A binder for this site on a Sphingomonas toxin, a RelE/ParE family member from a type II toxin-antitoxin system, faces a mixed surface. Nonpolar side chains sit among acidic ones on a pair of helices, and covering the former risks stripping water from the latter. All complexes and binding outcomes described here are computed, with none measured.

The target sequence is MAEYRLTPRAQRDLDGVFDYTVARWGVAQAMRYTDFIEAACADAAEAPQQAQGCANIRPGYRRRSVEQHVVYFRPTSYGIAVIRILHQRMDATRHL

The starting design, an 82-residue minibinder, is MSRARRRRRRAMKKHLRRVRALLEKWERIVRAGHPIKDTPAGDAARDAIEVLERYLRAVDPGDEEIKAEIRELIRRLRELLR

A model of the two together, with the target as the first chain:
Amino acid sequence: MAEYRLTPRAQRDLDGVFDYTVARWGVAQAMRYTDFIEAACADAAEAPQQAQGCANIRPGYRRRSVEQHVVYFRPTSYGIAVIRILHQRMDATRHL
Amino acid sequence: MSRARRRRRRAMKKHLRRVRALLEKWERIVRAGHPIKDTPAGDAARDAIEVLERYLRAVDPGDEEIKAEIRELIRRLRELLR
Repeated sequence: MAEYRLTPRAQRDLDGVFDYTVARWGVAQAMRYTDFIEAACADAAEAPQQAQGCANIRPGYRRRSVEQHVVYFRPTSYGIAVIRILHQRMDATRHL
Repeated sequence: MSRARRRRRRAMKKHLRRVRALLEKWERIVRAGHPIKDTPAGDAARDAIEVLERYLRAVDPGDEEIKAEIRELIRRLRELLR
């Protein structure tokens, strides 16, 4: 069974998404949205090579869009390591 | 324990950790003299209580550790709303 693991920085990214969503839309929605993002991470772990590459930003990184965010990750022997979870409007070259 | 039940428990624990972090932040604000009950944070705290009450009904009846954690969070959130 493939796994996904969040780096400490990616965990902080996700916690920030939760906090922002709480402030805007409430705790229940924040739980649903962050669960949705983590489900996308799990899906990416099952087939990492199907995700879009990020060679122009970081060799070996791949990305997957999830609603208003993009999950940046690298394939690993166990599945994937999630490096960053950034809002779709952020410049990935400045934040990876 | 079923695979689905383990997944739900893990997800619940992650969310309890996040609610605890919000609660600690809100407790600092209130201790600094800034009530939250009539602010957007108060609305979020009320929403958190409703979610946690649903969790308490849904959790494995024998899981006393997680039930105690949920009850503690509800109690502290209610204190902020007085």

The binder meets the target through its first and second helices. Every mutation is in the binder, and each mutant is compared with the baseline, the best design so far.

With His15→Tyr in place, the binder is predicted to fall far short of the baseline. His15, on the first helix, rests against target Met31 and hydrogen-bonds to target Asp35. The larger tyrosine ring may fit poorly there, but the mutant has no reliable pose to confirm this.

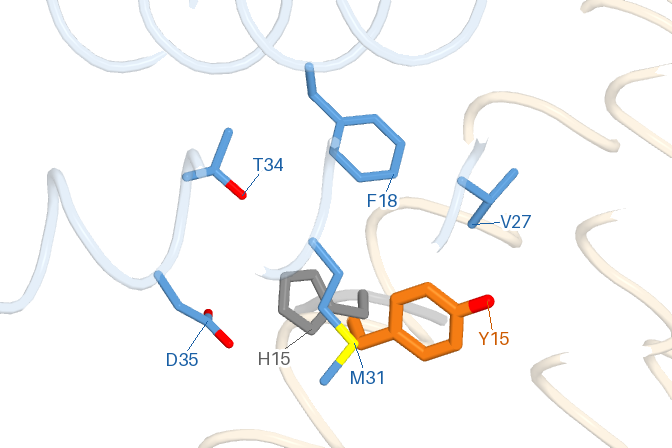
His15→Tyr near target Met31 and Asp35, with the old side chain gray, the new one orange and target residues blue. Dashes in these pictures mark polar contacts in a single prediction; a bond that most other predictions lack is treated as absent in the text.

Arg18→Lys, compared with the baseline, is predicted to roughly preserve affinity. On the first helix, Arg18 touches target Leu14 and Phe18 and forms salt bridges with target Asp15 and Glu38. Lysine keeps only the Phe18 contact, so a long, positive side chain may matter more than those particular bridges. Arginine stays.

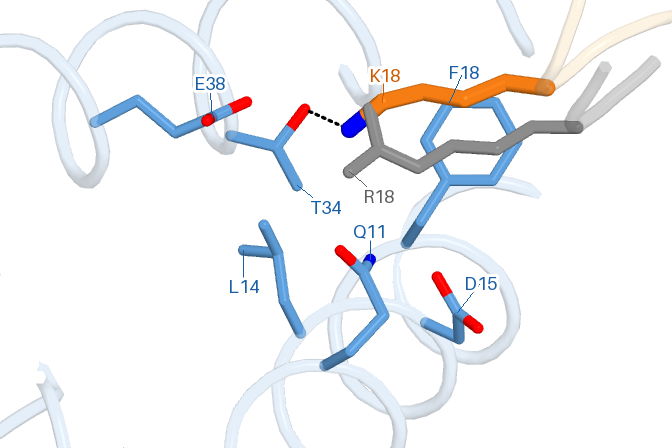
Arg18→Lys near target Leu14, Asp15, Phe18 and Glu38.

Predicted affinity for His15→Arg is improved. Arginine still lies against target Met31 and Asp35, but replaces the hydrogen bond to Asp35 with a salt bridge, a likely benefit of its dependable positive charge. Binder Arg18 also trades target Leu14 and Asp15 for Met31 and Thr34. This mutant becomes the baseline.

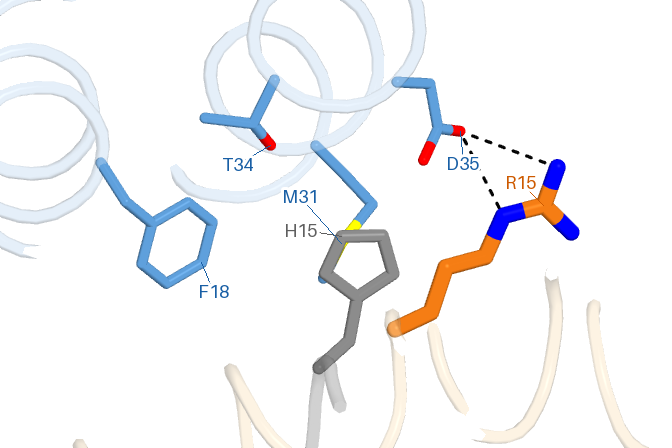
His15→Arg near target Met31, Thr34 and Asp35.

The Leu22→Pro mutant, modelled against the target, shows a loss in affinity. Leu22 covers target Phe18 and Val22, whereas proline only grazes Phe18. Lost nonpolar contact is a likely cause, and proline, lacking a backbone amide hydrogen, may also disturb the first helix.

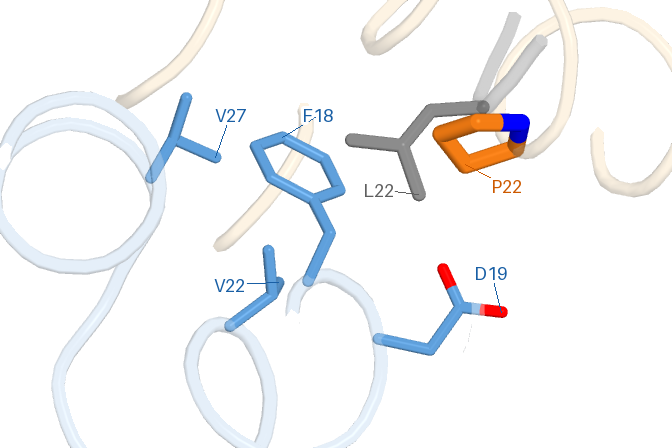
Leu22→Pro near target Phe18 and Val22.

For Arg10→Lys, Arg15→Glu and Tyr55→Phe together, the computed binding verdict is strongly unfavorable. Glu15 still touches target Met31 but puts a negative charge beside target Asp35, where the salt bridge was. Binder position 10 loses a marginal contact with target Met1, and position 55, on the second helix, settles against target Met31. Charge repulsion is the most plausible cause, though it is not tested alone.

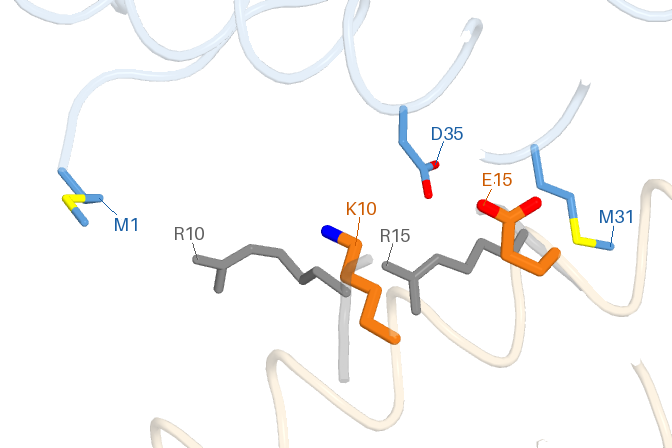
Arg15→Glu and Arg10→Lys with target Met1, Met31 and Asp35.

Relative to the baseline, Arg15→Lys, Asp47→Glu and Val51→Ala are predicted to make a much poorer binder. The original residues supply the bridge to target Asp35 and second-helix contacts with target Val27 and Ala28. The mutant cannot be placed with confidence, and the loss cannot be assigned to any one mutation.

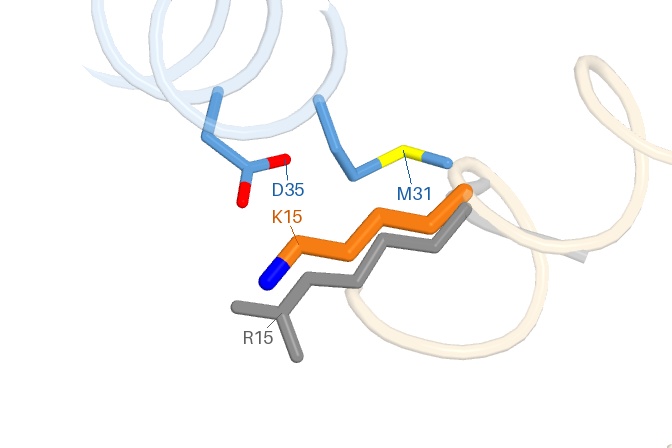
Arg15→Lys near target Met31 and Asp35, with the mutant laid onto the baseline pose.

With Leu22→Trp in place, the binder is predicted to outperform the baseline. Tryptophan keeps the contacts with target Phe18 and Val22 and extends to target Asp19, while binder Arg17 picks up target Gln11. The broad indole ring probably covers this nonpolar patch more fully than leucine does. Trp22 is carried forward.

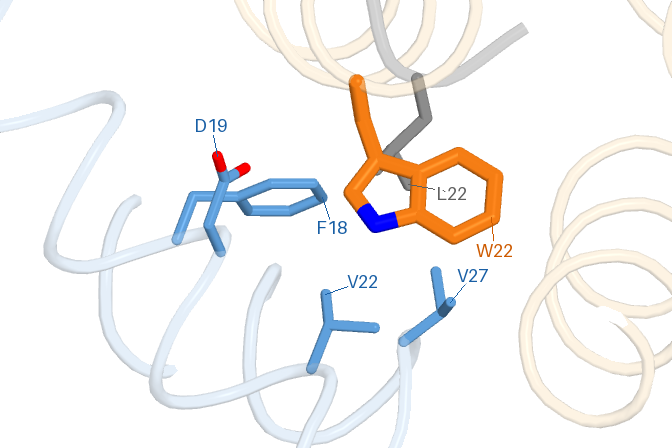
Leu22→Trp near target Phe18, Asp19 and Val22.

Arg3→Glu is expected to leave affinity about where it is. Arg3, near the start of the first helix, only brushes target Met1, and glutamate finds no lasting partner. The position seems too peripheral for charge reversal to matter, and the baseline stands.

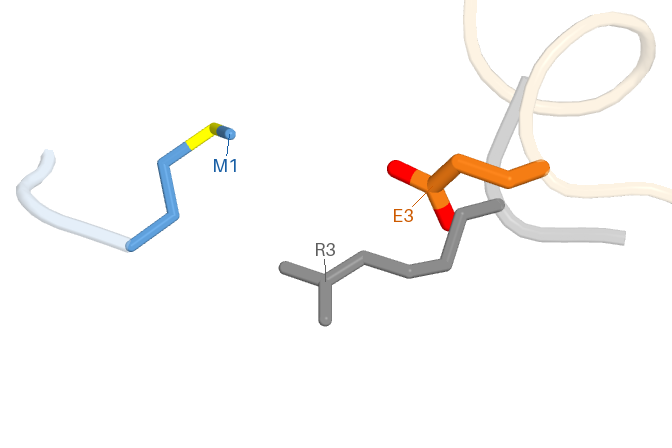
Arg3→Glu with target Met1.

Predicted affinity for Arg54→Leu is compromised. Arg54, on the second helix, scarcely reaches target Ala28, and leucine makes no stable contact. The first helix even gains some packing, so the contacts do not explain the loss.

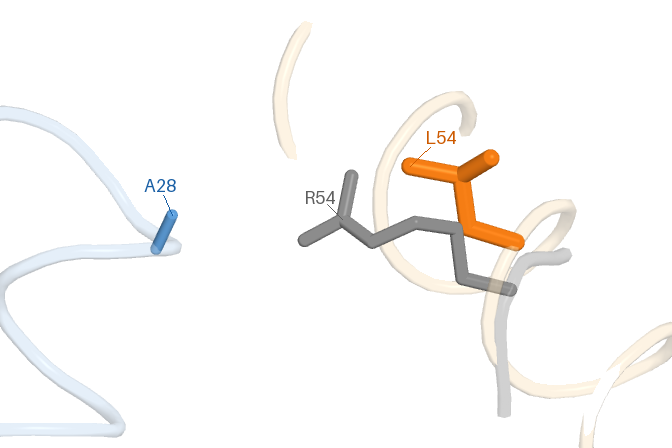
Arg54→Leu with target Ala28.

The mutant combining Arg18→Gln, Asp47→Thr and Val51→Ala shows a large loss in modelled affinity. It binds in a different pose, where Gln18 touches target Phe18 but lacks arginine's bridges to target Asp35 and Glu38 and its hydrogen bond to Thr34. Thr47 gives up a hydrogen bond to the target Val27 backbone and lies against Ala28 and Arg32, while Ala51 moves to target Met31. Both helices lose polar anchors, and either loss could be responsible.

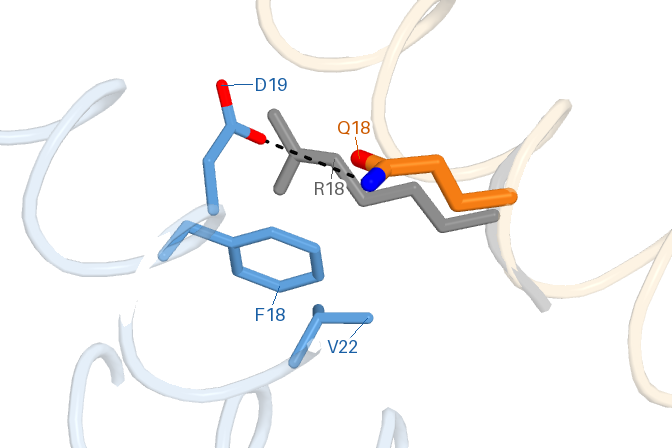
Arg18→Gln near target Phe18, Asp19 and Val22, with the baseline laid onto the new pose.

For Arg15→Gln, Arg17→Asn and Arg18→Glu, the predicted verdict is strongly unfavorable. Between them, these arginines pair with target Asp15, Asp35 and Glu38. No dependable pose emerges without them, plausibly because a positive face has become neutral to negative opposite an acidic surface.

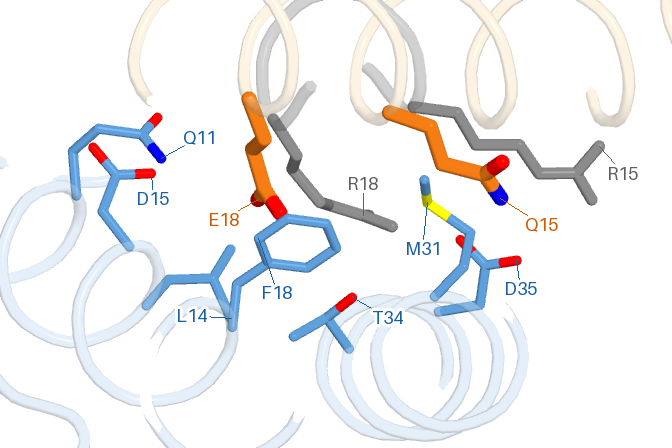
Arg18→Glu and Arg15→Gln near target Asp15, Phe18 and Asp35, with the mutant laid onto the baseline pose.

Relative to the baseline, Asp47→Leu makes a far poorer binder in the predictions. Asp47 touches target Val27 and hydrogen-bonds to its backbone. Leucine's side chain cannot form that bond and holds no steady contact, and the pose shifts, suggesting that the carboxylate helps locate the second helix in this arrangement.

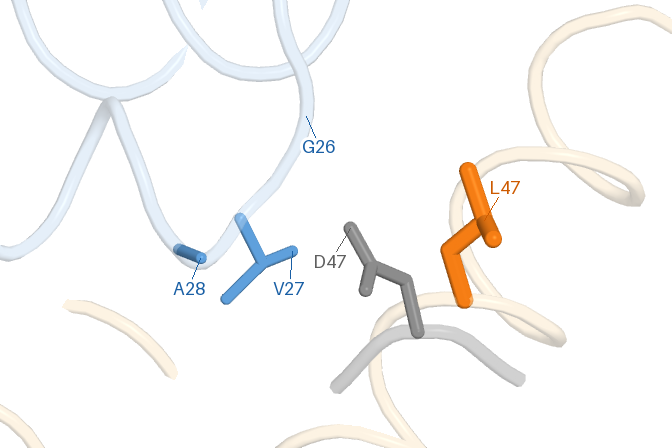
Asp47→Leu near target Gly26, Val27 and Ala28.

With Val19→Leu, Ala44→Asp and Asp47→Leu in place, the binder roughly matches the baseline in predicted affinity. It adopts a different pose, with Leu47 against target Ala28, Gln29 and Arg32. Two formerly marginal binder positions now engage, Leu19 with target Val27 and Met31, and Asp44 with target Ala28. This packing may offset the missing backbone bond, but the mutations are not kept.

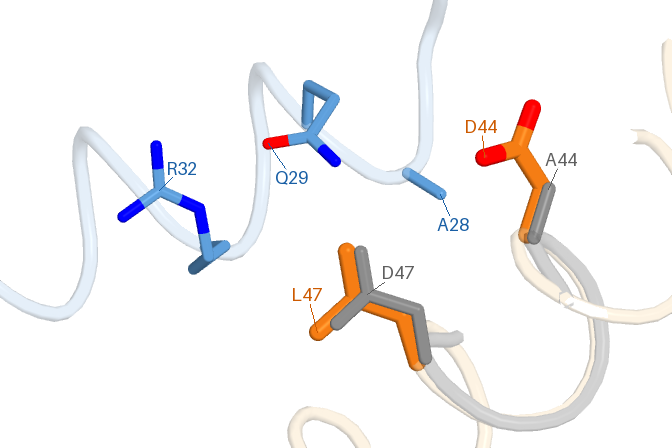
Asp47→Leu and Ala44→Asp near target Ala28, Gln29 and Arg32, with the baseline laid onto the new pose.

Lys25→Ile is predicted to reduce affinity sharply. Lys25, on the first helix, forms a salt bridge with target Asp19, whereas the shorter, uncharged isoleucine has no consistent partner. Losing that charge pair is the likely cause.

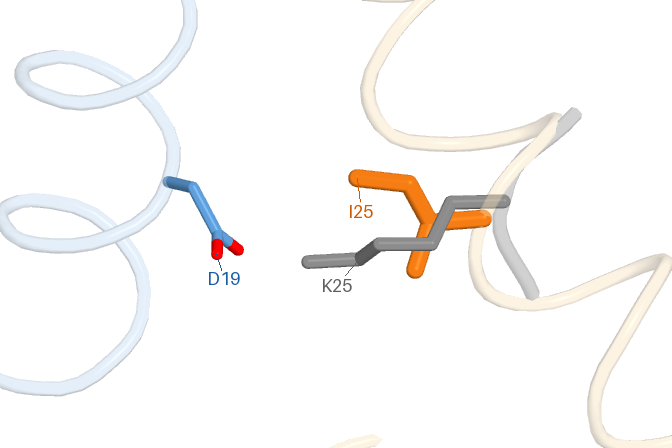
Lys25→Ile with target Asp19.

Computed affinity for Val19→Ala, Ala21→Arg and Asp47→Glu together is improved. Where Ala21 hardly reaches target Asp15, Arg21 forms a salt bridge with it and touches target Gln11, taking over both partners from binder Arg17. The longer Glu47 keeps the backbone bond to target Val27, adds one to Ala28 and contacts Gly26. Binder position 19 remains only lightly in touch with target Met31. Either set of new contacts could explain the gain, and all three mutations enter the baseline.

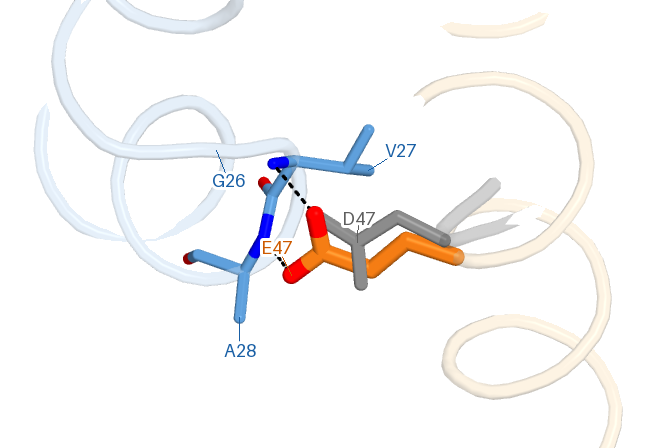
Asp47→Glu near target Gly26, Val27 and Ala28.

The Arg18→Ser mutant, modelled against the target, shows a large loss in affinity. Arg18 lies against target Phe18, hydrogen-bonds to Thr34 and the Met31 backbone, and bridges Asp35 and Glu38. Serine only skims this surface, the pose shifts, and binder Lys14 loses target Tyr4. Unlike the lysine tolerated earlier, serine offers neither reach nor charge, which probably explains the difference.

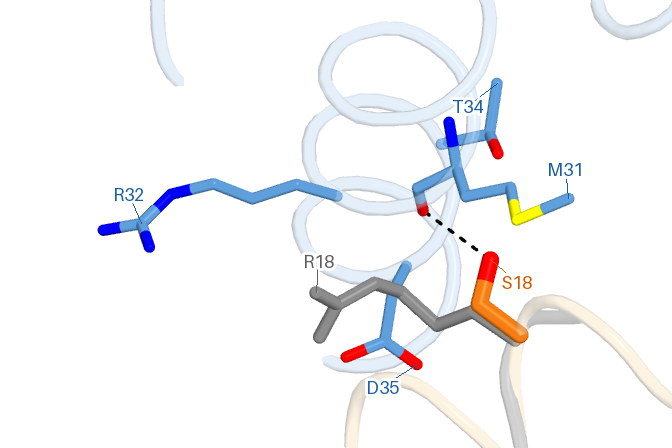
Arg18→Ser near target Met31, Thr34 and Asp35, with the baseline laid onto the new pose.

The best design overall carries His15→Arg, Val19→Ala, Ala21→Arg, Leu22→Trp and Asp47→Glu. It is predicted to bind far better than the starting design, with a confidently modelled interface.

Its sequence is MSRARRRRRRAMKKRLRRARRWLEKWERIVRAGHPIKDTPAGDAAREAIEVLERYLRAVDPGDEEIKAEIRELIRRLRELLR

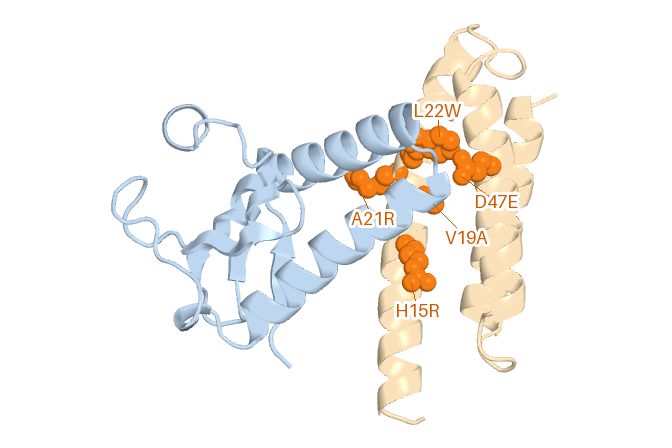
The final complex, with the target pale blue, the binder pale orange and side chains that differ from the start as orange spheres.

The predictions favor a first helix that offers long, positive side chains to the target's acids: Arg15 to Asp35, Arg18 to Asp35 and Glu38, and Lys25 to Asp19. Binder Arg21 facing target Asp15 fits this pattern, though its contribution is not isolated, and binder Lys14 extends the interface to target Tyr4. Amid these charges, binder position 22 does best with a large nonpolar side chain, tryptophan, over target Phe18 and Val22.

On the second helix, the favored pose uses a carboxylate at position 47 to hydrogen-bond to the backbone of target Val27 and Ala28, with binder Ala48 and Val51 packing alongside. Binder Arg54 is worth keeping, although its role is unexplained. In the binder, the predictions argue against tyrosine at 15, a short neutral residue at 18, proline at 22, isoleucine at 25, leucine at 47 without compensating changes, and acidic residues facing the target's own carboxylates.